Q: Which surface does the nanobody cover on this target, an ATP-binding protein from Actinomycetales?

The target sequence: MRAVSILMEAHMNIIIGVRGSARELAIDVDLDFDELSSRVEAAIRDGSVLDLVDSKKERYLIPANAIGYVQMSEQAERRVGFAIG

The starting nanobody: EVQLVESGGGLVQAGDSLRLSCTASGRTSSALIMAWFRQAPGKEREFVSVIYLRSGATDYADSVRGRFSISADSAKNTVYLQMNSLKPEDTAVYYCAVLNVLLPLGLMNGVKYAHWGQGTQVTVSS

The two are predicted to dock like this:
């Protein structure tokens, strides 16, 4: 029985400011807010590698010493169609 | 927009304790950490303590570790700083900050993404 076929998927956007650089990494992940924040917090506090897989299956390994700051936000569900130009 | 109100400052003697409070109001739903900073006359603002709001984890500057304790009461949107064994060197204006980002402890002194309170004066006489 498929009781949850109408559920909306949430995507998290993570922006990582890189230490010593004006560059930011923007990564879309399929993790909820609590899971993502827990991983980021742990990596920062433990000095370990932040290991993320984006929605396109690309993997990002970000050493804690490269992290200047991390911003997280939820994105709208993407089931709505869009026009291709 | 977030508003922060600090309280609990005062004049005490070396060895005394004080408890500071910081109450947040407004849009706090995206807050990830709350922190205390202090600024002594003629010195740059410096990090004192942080609490990670989702996990409850805490951390401290080396100069206060073991003497100060940060805690939160989420029902009251309030963060506390218990300051024990106060020294004249702890004399400063203490500022509460809220941040919507996570960042390493070593970078807190240069933080640009904080909302600040107006501060509360703590004076420790010798």
């Amino acid at each position: 029985m498929r009781a949850v076929s109408i559920l909306m998927e949430a995507h998290m956007n993570i922006i990582i400011g890189v230490r010593g650089s004006a560059r930011e990494l923007a990564i879309d992940v399929d993790l909820d807010f609590d899971e993502l924040s827990s991983r980021v917090e742990a990596a920062i506090r433990d000095g370990s590698v932040l290991d993320l897989v984006d929605s396109k299956k690309e993997r990002y390994l970000i050493p804690a010493n490269a992290i200047g700051y991390v911003q997280m936000s939820e994105q709208a569900e993407r089931r709505v169609g869009f026009a291709i130009g | 927009e977030v508003q922060l109100v600090e309280s609990g400052g005062g004049l005490v003697q070396a060895g005394d304790s004080l408890r500071l409070s910081c109450t947040a109001s407004g849009r706090t739903s995206s807050a990830l950490i709350m922190a205390w900073f202090r600024q002594a006359p003629g010195k740059e603002r410096e990090f004192v303590s942080v609490i990670y709001l989702r996990s409850g984890a805490t951390d401290y500057a080396d100069s206060v570790r073991g003497r100060f304790s940060i805690s939160a009461d989420s029902a009251k949107n309030t963060v506390y700083l218990q300051m024990n064994s106060l020294k004249p060197e702890d004399t400063a204006v203490y500022y509460c900050a809220v941040l919507n980002v996570l960042l390493p402890l070593g970078l807190m002194n240069g933080v640009k993404y904080a909302h600040w309170g107006q501060g509360t004066q703590v004076t420790v006489s010798s």

A: It covers one face of a helix, from Phe33 to Arg45, a strand from Gly68 to Met72, and the loop residues Arg19 and Ile67. The binder's CDR2 lies against the helix, CDR3 reaches both helix and strand, and CDR1 contributes Leu32. Numbering is sequential along each chain and follows no antibody scheme. All the structures and outcomes here are computed, and none is measured.

Q: The first trial puts isoleucine in place of Leu103 and proline in place of Leu107, both in CDR3. Leu103 rests on the target's Tyr69, and Leu107 on Arg19 and Gly68. What happens?

A: The pair is predicted to be severely damaging, and no reliable binding position emerges. Isoleucine branches close to the backbone and proline restricts it, so either might distort the loop.

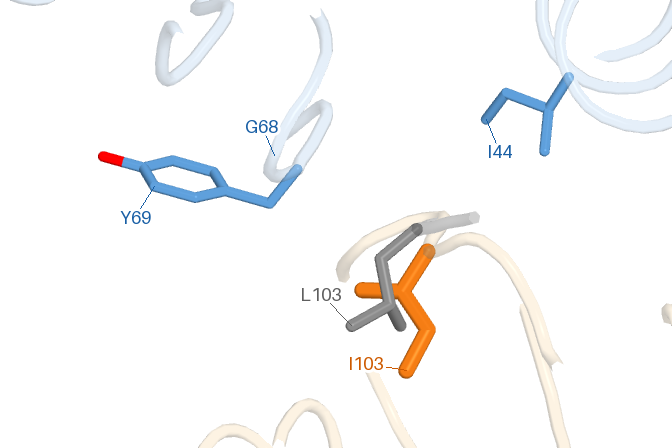
Isoleucine in place of Leu103 near the target's Ile44, Gly68 and Tyr69, with the old side chain gray, the new one orange and target residues blue. Here and below, any dashes link polar atoms that lie close in one sampled model; the description keeps to bonds found in a majority of the models.

Q: What about glycine in place of Ala57, a CDR2 residue that touches the target's Arg45?

A: This is predicted to be very damaging compared with the starting design, leaving the nanobody's placement uncertain. Glycine removes a methyl group and loosens the backbone, which may unsettle CDR2.

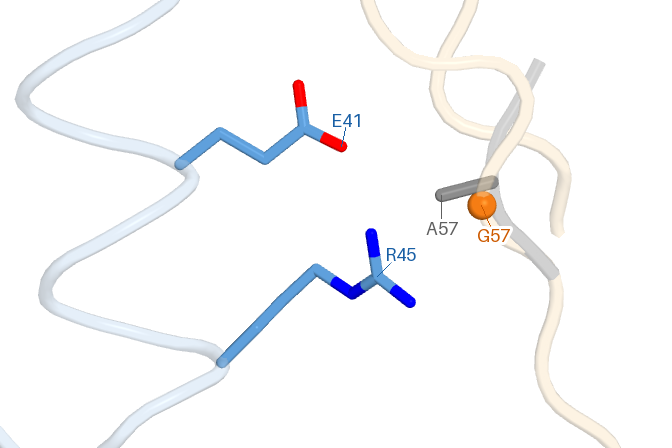
Glycine in place of Ala57, with the target's Glu41 and Arg45.

Q: Next come tyrosine in place of Leu102 and glycine in place of Tyr113, both in CDR3. Leu102 touches the target's Val40 and Glu41 and forms a backbone hydrogen bond with Val70, while Tyr113 has no steady contact.

A: Together they are predicted to be highly advantageous, and both go forward in the best design so far. Tyr102 keeps the leucine's contacts, hydrogen-bonds to the target's Ser37 and Glu41, and also rests against Ser37, Ile44 and Met72. Gly113 makes no steady contact. Elsewhere, the binder's Asp59 gains a salt bridge with the target's Arg45, and its Leu32 loses touch with Met72.

Tyrosine plausibly suits this spot because its ring fills the greasy space between helix and strand while its hydroxyl meets polar groups. The swaps come together, though, so neither can take sole credit.

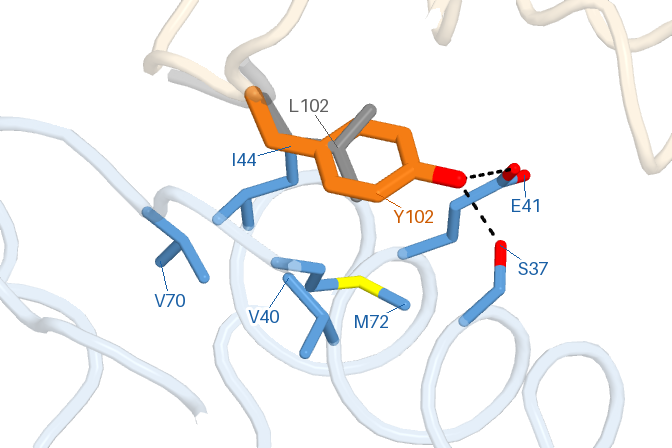
Tyrosine in place of Leu102, among the target's Ser37, Val40, Glu41, Ile44, Val70 and Met72.

Q: Suppose arginine goes in place of Tyr102, with its hydrogen bonds and its contacts across helix and strand.

A: The swap is predicted to be severely damaging, and the complex has no dependable arrangement. Although the target's Glu41 offers an opposite charge, arginine probably fits poorly among Val40, Ile44 and Met72.

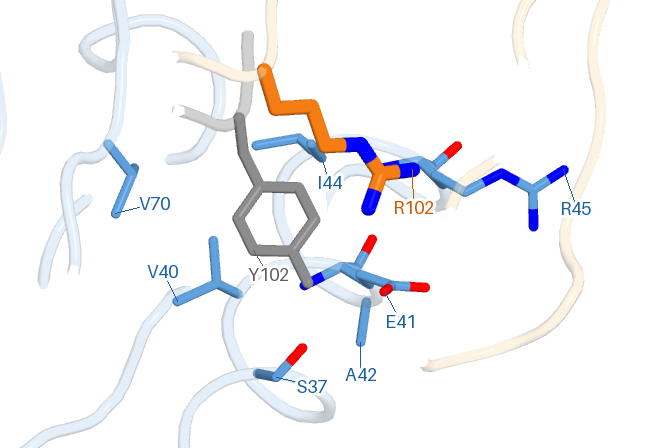
Arginine in place of Tyr102, laid onto the earlier pose beside the target's Ser37, Val40, Glu41 and Ile44.

Q: How does aspartate fare in place of Gly106, a CDR3 residue with no steady target contact?

A: It is predicted to be clearly advantageous and joins the best design so far. Asp106 forms a salt bridge with the target's Arg19. The likely benefit is a complementary charge added where no side chain has to be given up.

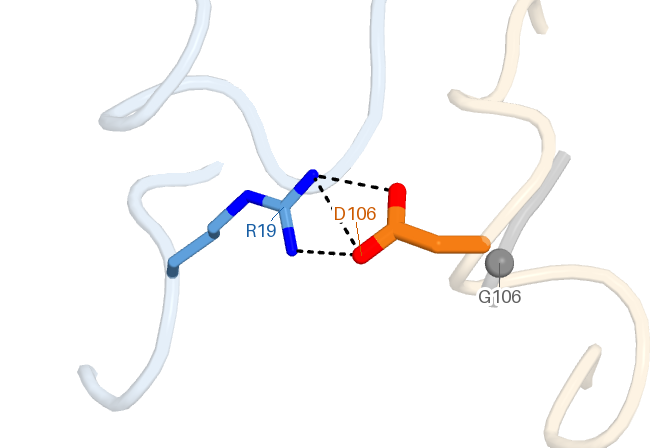
Aspartate in place of Gly106, with the target's Arg19.

Q: And leucine in place of Pro104, which now touches the target's Ile67 from CDR3?

A: That swap is predicted to be heavily damaging, with no convincing placement on the target. Leucine is also hydrophobic, so the missing ingredient may be the shape that proline's ring gives the loop.

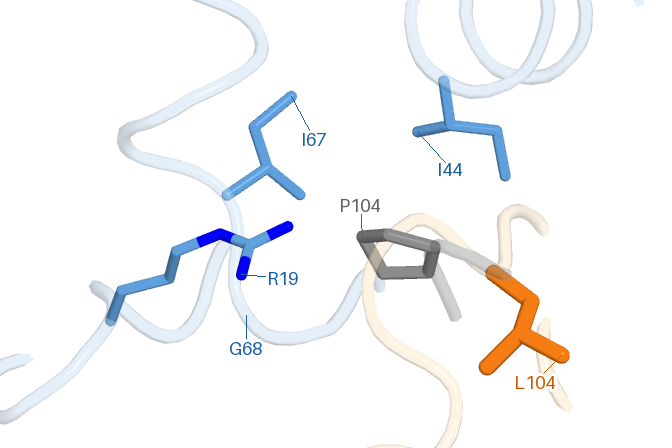
Leucine in place of Pro104, laid onto the earlier pose near the target's Arg19, Ile44, Ile67 and Gly68.

Q: In CDR2, Ser55 hydrogen-bonds to the target's Glu41. What does asparagine do in its place?

A: It is predicted to be very damaging. Asn55 still bonds to Glu41, while the binder's Tyr102 loses contact with the target's Ile44 and its Val101 gains contact with Tyr69. The larger side chain may nudge the binder, but these small changes do not explain so large a drop.

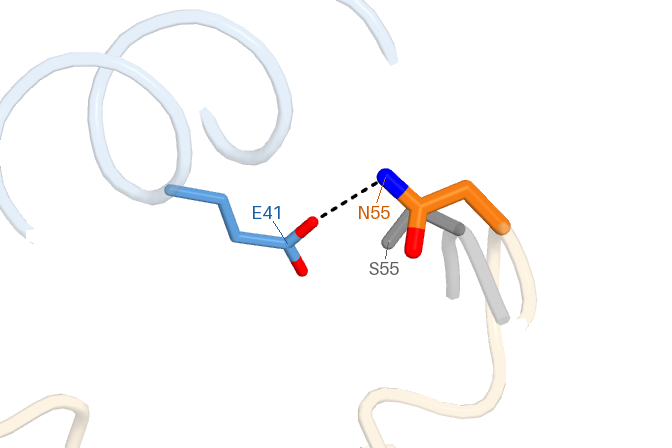
Asparagine in place of Ser55, with the target's Glu41.

Q: Back at Ala57, against the target's Arg45, what if tyrosine takes its place?

A: Tyrosine is predicted to be tolerated, with no real change, so alanine stays. Tyr57 lies against Arg45, but the binder's Tyr52 loses its own contact with that residue. One contact seems simply to replace another.

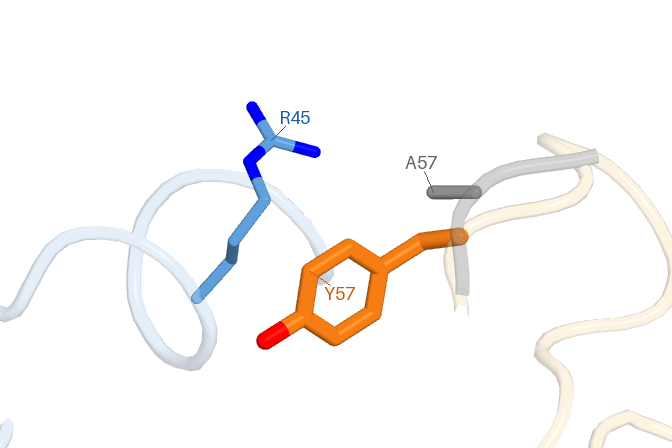
Tyrosine in place of Ala57, with the target's Arg45.

Q: And phenylalanine in place of that same Ala57, next to Arg45?

A: This too is predicted to be tolerated, about level with the best design so far, and it is not kept. Phe57 again takes over the Arg45 contact from Tyr52. There appears to be room for a ring here, with or without a hydroxyl, but nothing to gain from it.

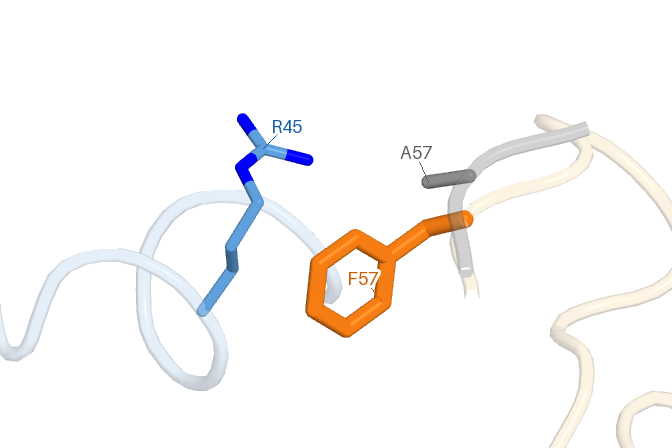
Phenylalanine in place of Ala57, with the target's Arg45.

Q: Another trial puts threonine in place of Tyr52 and leucine in place of Tyr102. Tyr52, in CDR2, rests on the target's Glu41 and Arg45, and Tyr102 bridges helix and strand.

A: The combination is predicted to be severely damaging, and no trustworthy complex forms in the model. Both rings flanking Glu41 disappear at once. Since the starting design holds its position with Leu102, losing Tyr52 may well contribute, but its share is not isolated.

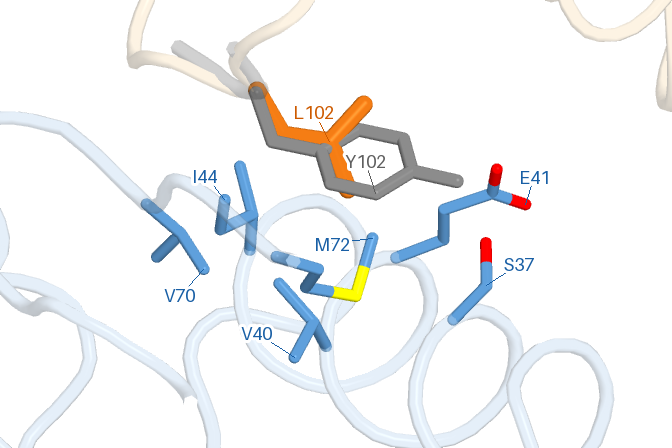
Leucine in place of Tyr102, with the target's Ser37, Val40, Glu41, Ile44, Val70 and Met72.

Q: What about arginine in place of Ser55, the partner of the target's Glu41, along with tyrosine in place of Leu103, which touches Tyr69?

A: These swaps are predicted to be very damaging. The nanobody shifts, and Arg55 lies against the target's Glu74, forming a salt bridge. Tyr103 has no steady contact, and Tyr102 loses its hydrogen bond to Ser37. Either larger side chain could be disturbing the fit, and the new salt bridge apparently does not compensate.

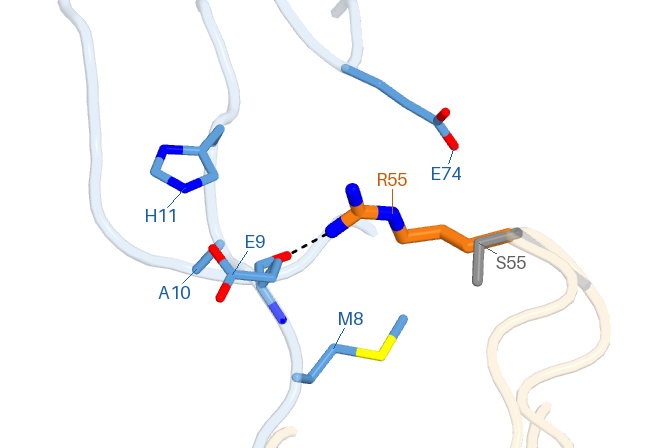
Arginine in place of Ser55, with the old binder laid onto the new pose near the target's Met8, Glu9, Ala10, His11 and Glu74.

Q: Now take glutamine in place of Leu32 and asparagine in place of Arg54. Both old residues touch the target's Phe33, and Arg54, in CDR2, forms a salt bridge with Asp34.

A: The pair is predicted to be heavily damaging. Both new residues still touch Phe33, and Asn54 hydrogen-bonds to Ser37, but the salt bridge is gone. The binder's Tyr102 loses its hydrogen bonds to Ser37 and Glu41, while its Val101 picks up Tyr69. The lost charge pair and the disturbance around Tyr102 are plausible causes, though neither swap can be singled out.

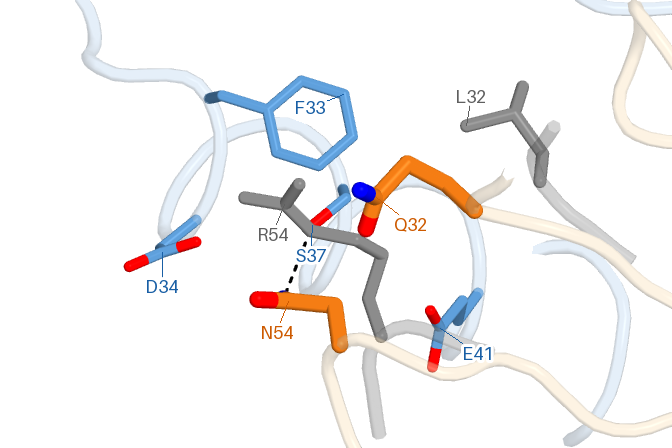
Asparagine in place of Arg54 and glutamine in place of Leu32, with the target's Phe33, Asp34, Ser37 and Glu41.

Q: How does asparagine do in place of Leu103, against the target's Tyr69?

A: On its own, it is predicted to be severely damaging, and the binding position becomes unclear. A polar amide is probably a poor substitute for leucine against an aromatic ring. Isoleucine and tyrosine appear here only alongside other swaps, so their own effects are unknown.

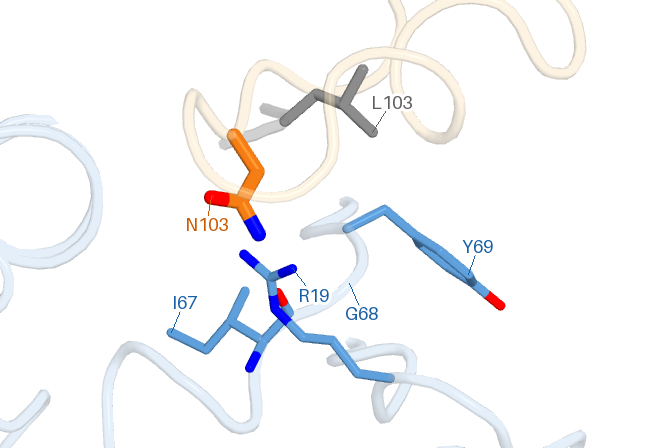
Asparagine in place of Leu103, laid onto the earlier pose near the target's Arg19, Ile67, Gly68 and Tyr69.

Q: Consider glycine in place of Ala57 together with leucine in place of Tyr102. The alanine touches the target's Arg45, and the tyrosine hydrogen-bonds to Ser37 and Glu41 between helix and strand.

A: This is predicted to be plainly damaging, though less so than the other losses. Gly57 only grazes Arg45. Leu102 keeps Val40, Glu41 and the backbone bond to Val70 but lacks the tyrosine's additional contacts, and the binder's Leu32 regains Met72. Both swaps thin the interface, which probably accounts for the loss. The contacts do not explain why the binder holds its position here when glycine alone unsettles the starting design.

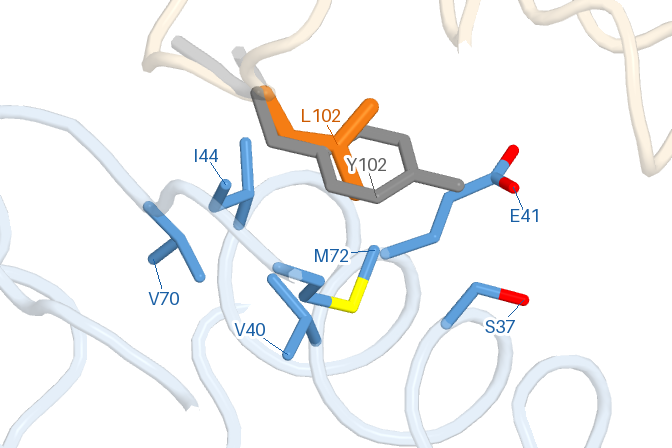
Leucine in place of Tyr102, among the target's Ser37, Val40, Glu41, Ile44, Val70 and Met72.

Q: What of alanine in place of Ser55 and aspartate in place of Tyr102, where both old residues hydrogen-bond to the target's Glu41?

A: Together they are predicted to be very damaging, with no reliable docking. Alanine has no hydroxyl to offer, and aspartate would bring a negative charge near Glu41 while leaving hydrophobic space unfilled. Either could be responsible.

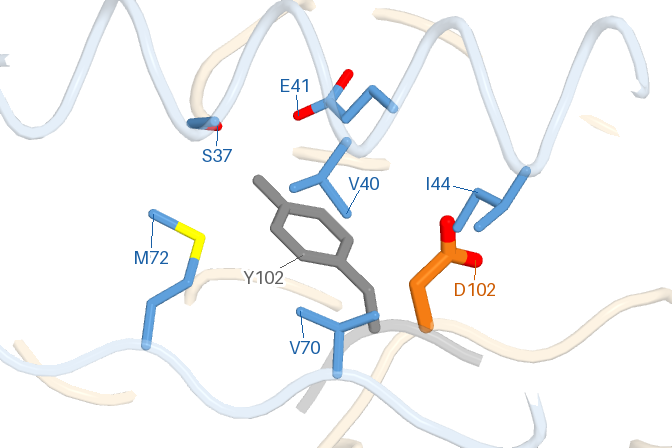
Aspartate in place of Tyr102, laid onto the earlier pose among the target's Ser37, Val40, Glu41, Ile44, Val70 and Met72.

Q: And tryptophan in place of Arg54, which lies on the target's Phe33 and pairs with Asp34?

A: Tryptophan is predicted to be severely damaging, and the model cannot place the nanobody with confidence. Like asparagine, it cannot form the salt bridge, which suggests that the positive charge matters. Its bulk may also interfere.

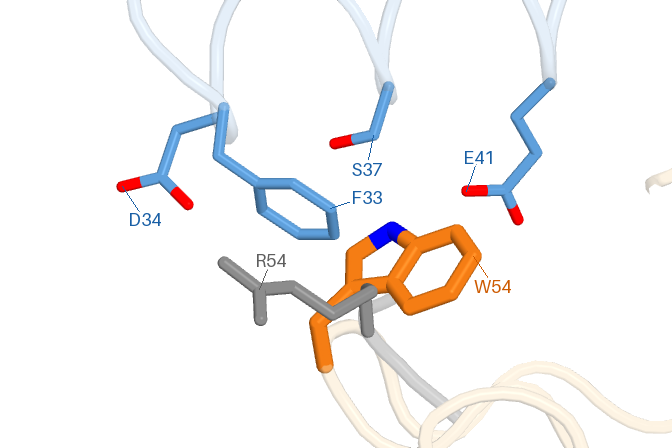
Tryptophan in place of Arg54, with the target's Phe33, Asp34, Ser37 and Glu41.

Q: Which design comes out best overall?

A: The one carrying Tyr102, Asp106 and Gly113. It is predicted to bind far better than the starting nanobody, and its modelled interface is confident.

Its sequence: EVQLVESGGGLVQAGDSLRLSCTASGRTSSALIMAWFRQAPGKEREFVSVIYLRSGATDYADSVRGRFSISADSAKNTVYLQMNSLKPEDTAVYYCAVLNVYLPLDLMNGVKGAHWGQGTQVTVSS

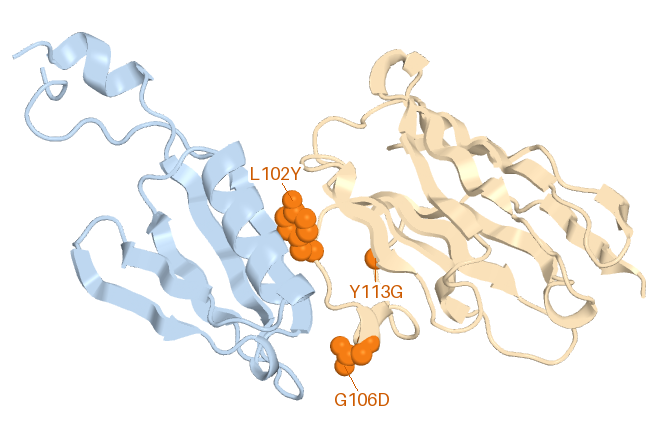
The whole final complex, with the target pale blue, the binder pale orange and the side chains that differ from the start as orange spheres.

Q: What does this target want from a binder?

A: In CDR3, the predictions favor tyrosine at 102, with its ring between helix and strand, its hydroxyl near the target's Ser37 and Glu41, and its backbone bonded to Val70. They favor leucine at 103 against Tyr69, proline at 104 beside Ile67, and an acidic residue at 106 facing Arg19. In CDR2, they favor arginine at 54 for Asp34 and a small serine at 55 for Glu41, while position 57 accepts alanine or an aromatic ring.

The binder's Leu32, Tyr52 and Leu107 also touch the target and seem worth keeping, though they change only in paired swaps. Its Val101, against Val70 and Gln71, is untested. The predictions argue against a charge at 102, a polar amide at 103, leucine at 104, an uncharged residue at 54, a larger side chain at 55 and glycine at 57.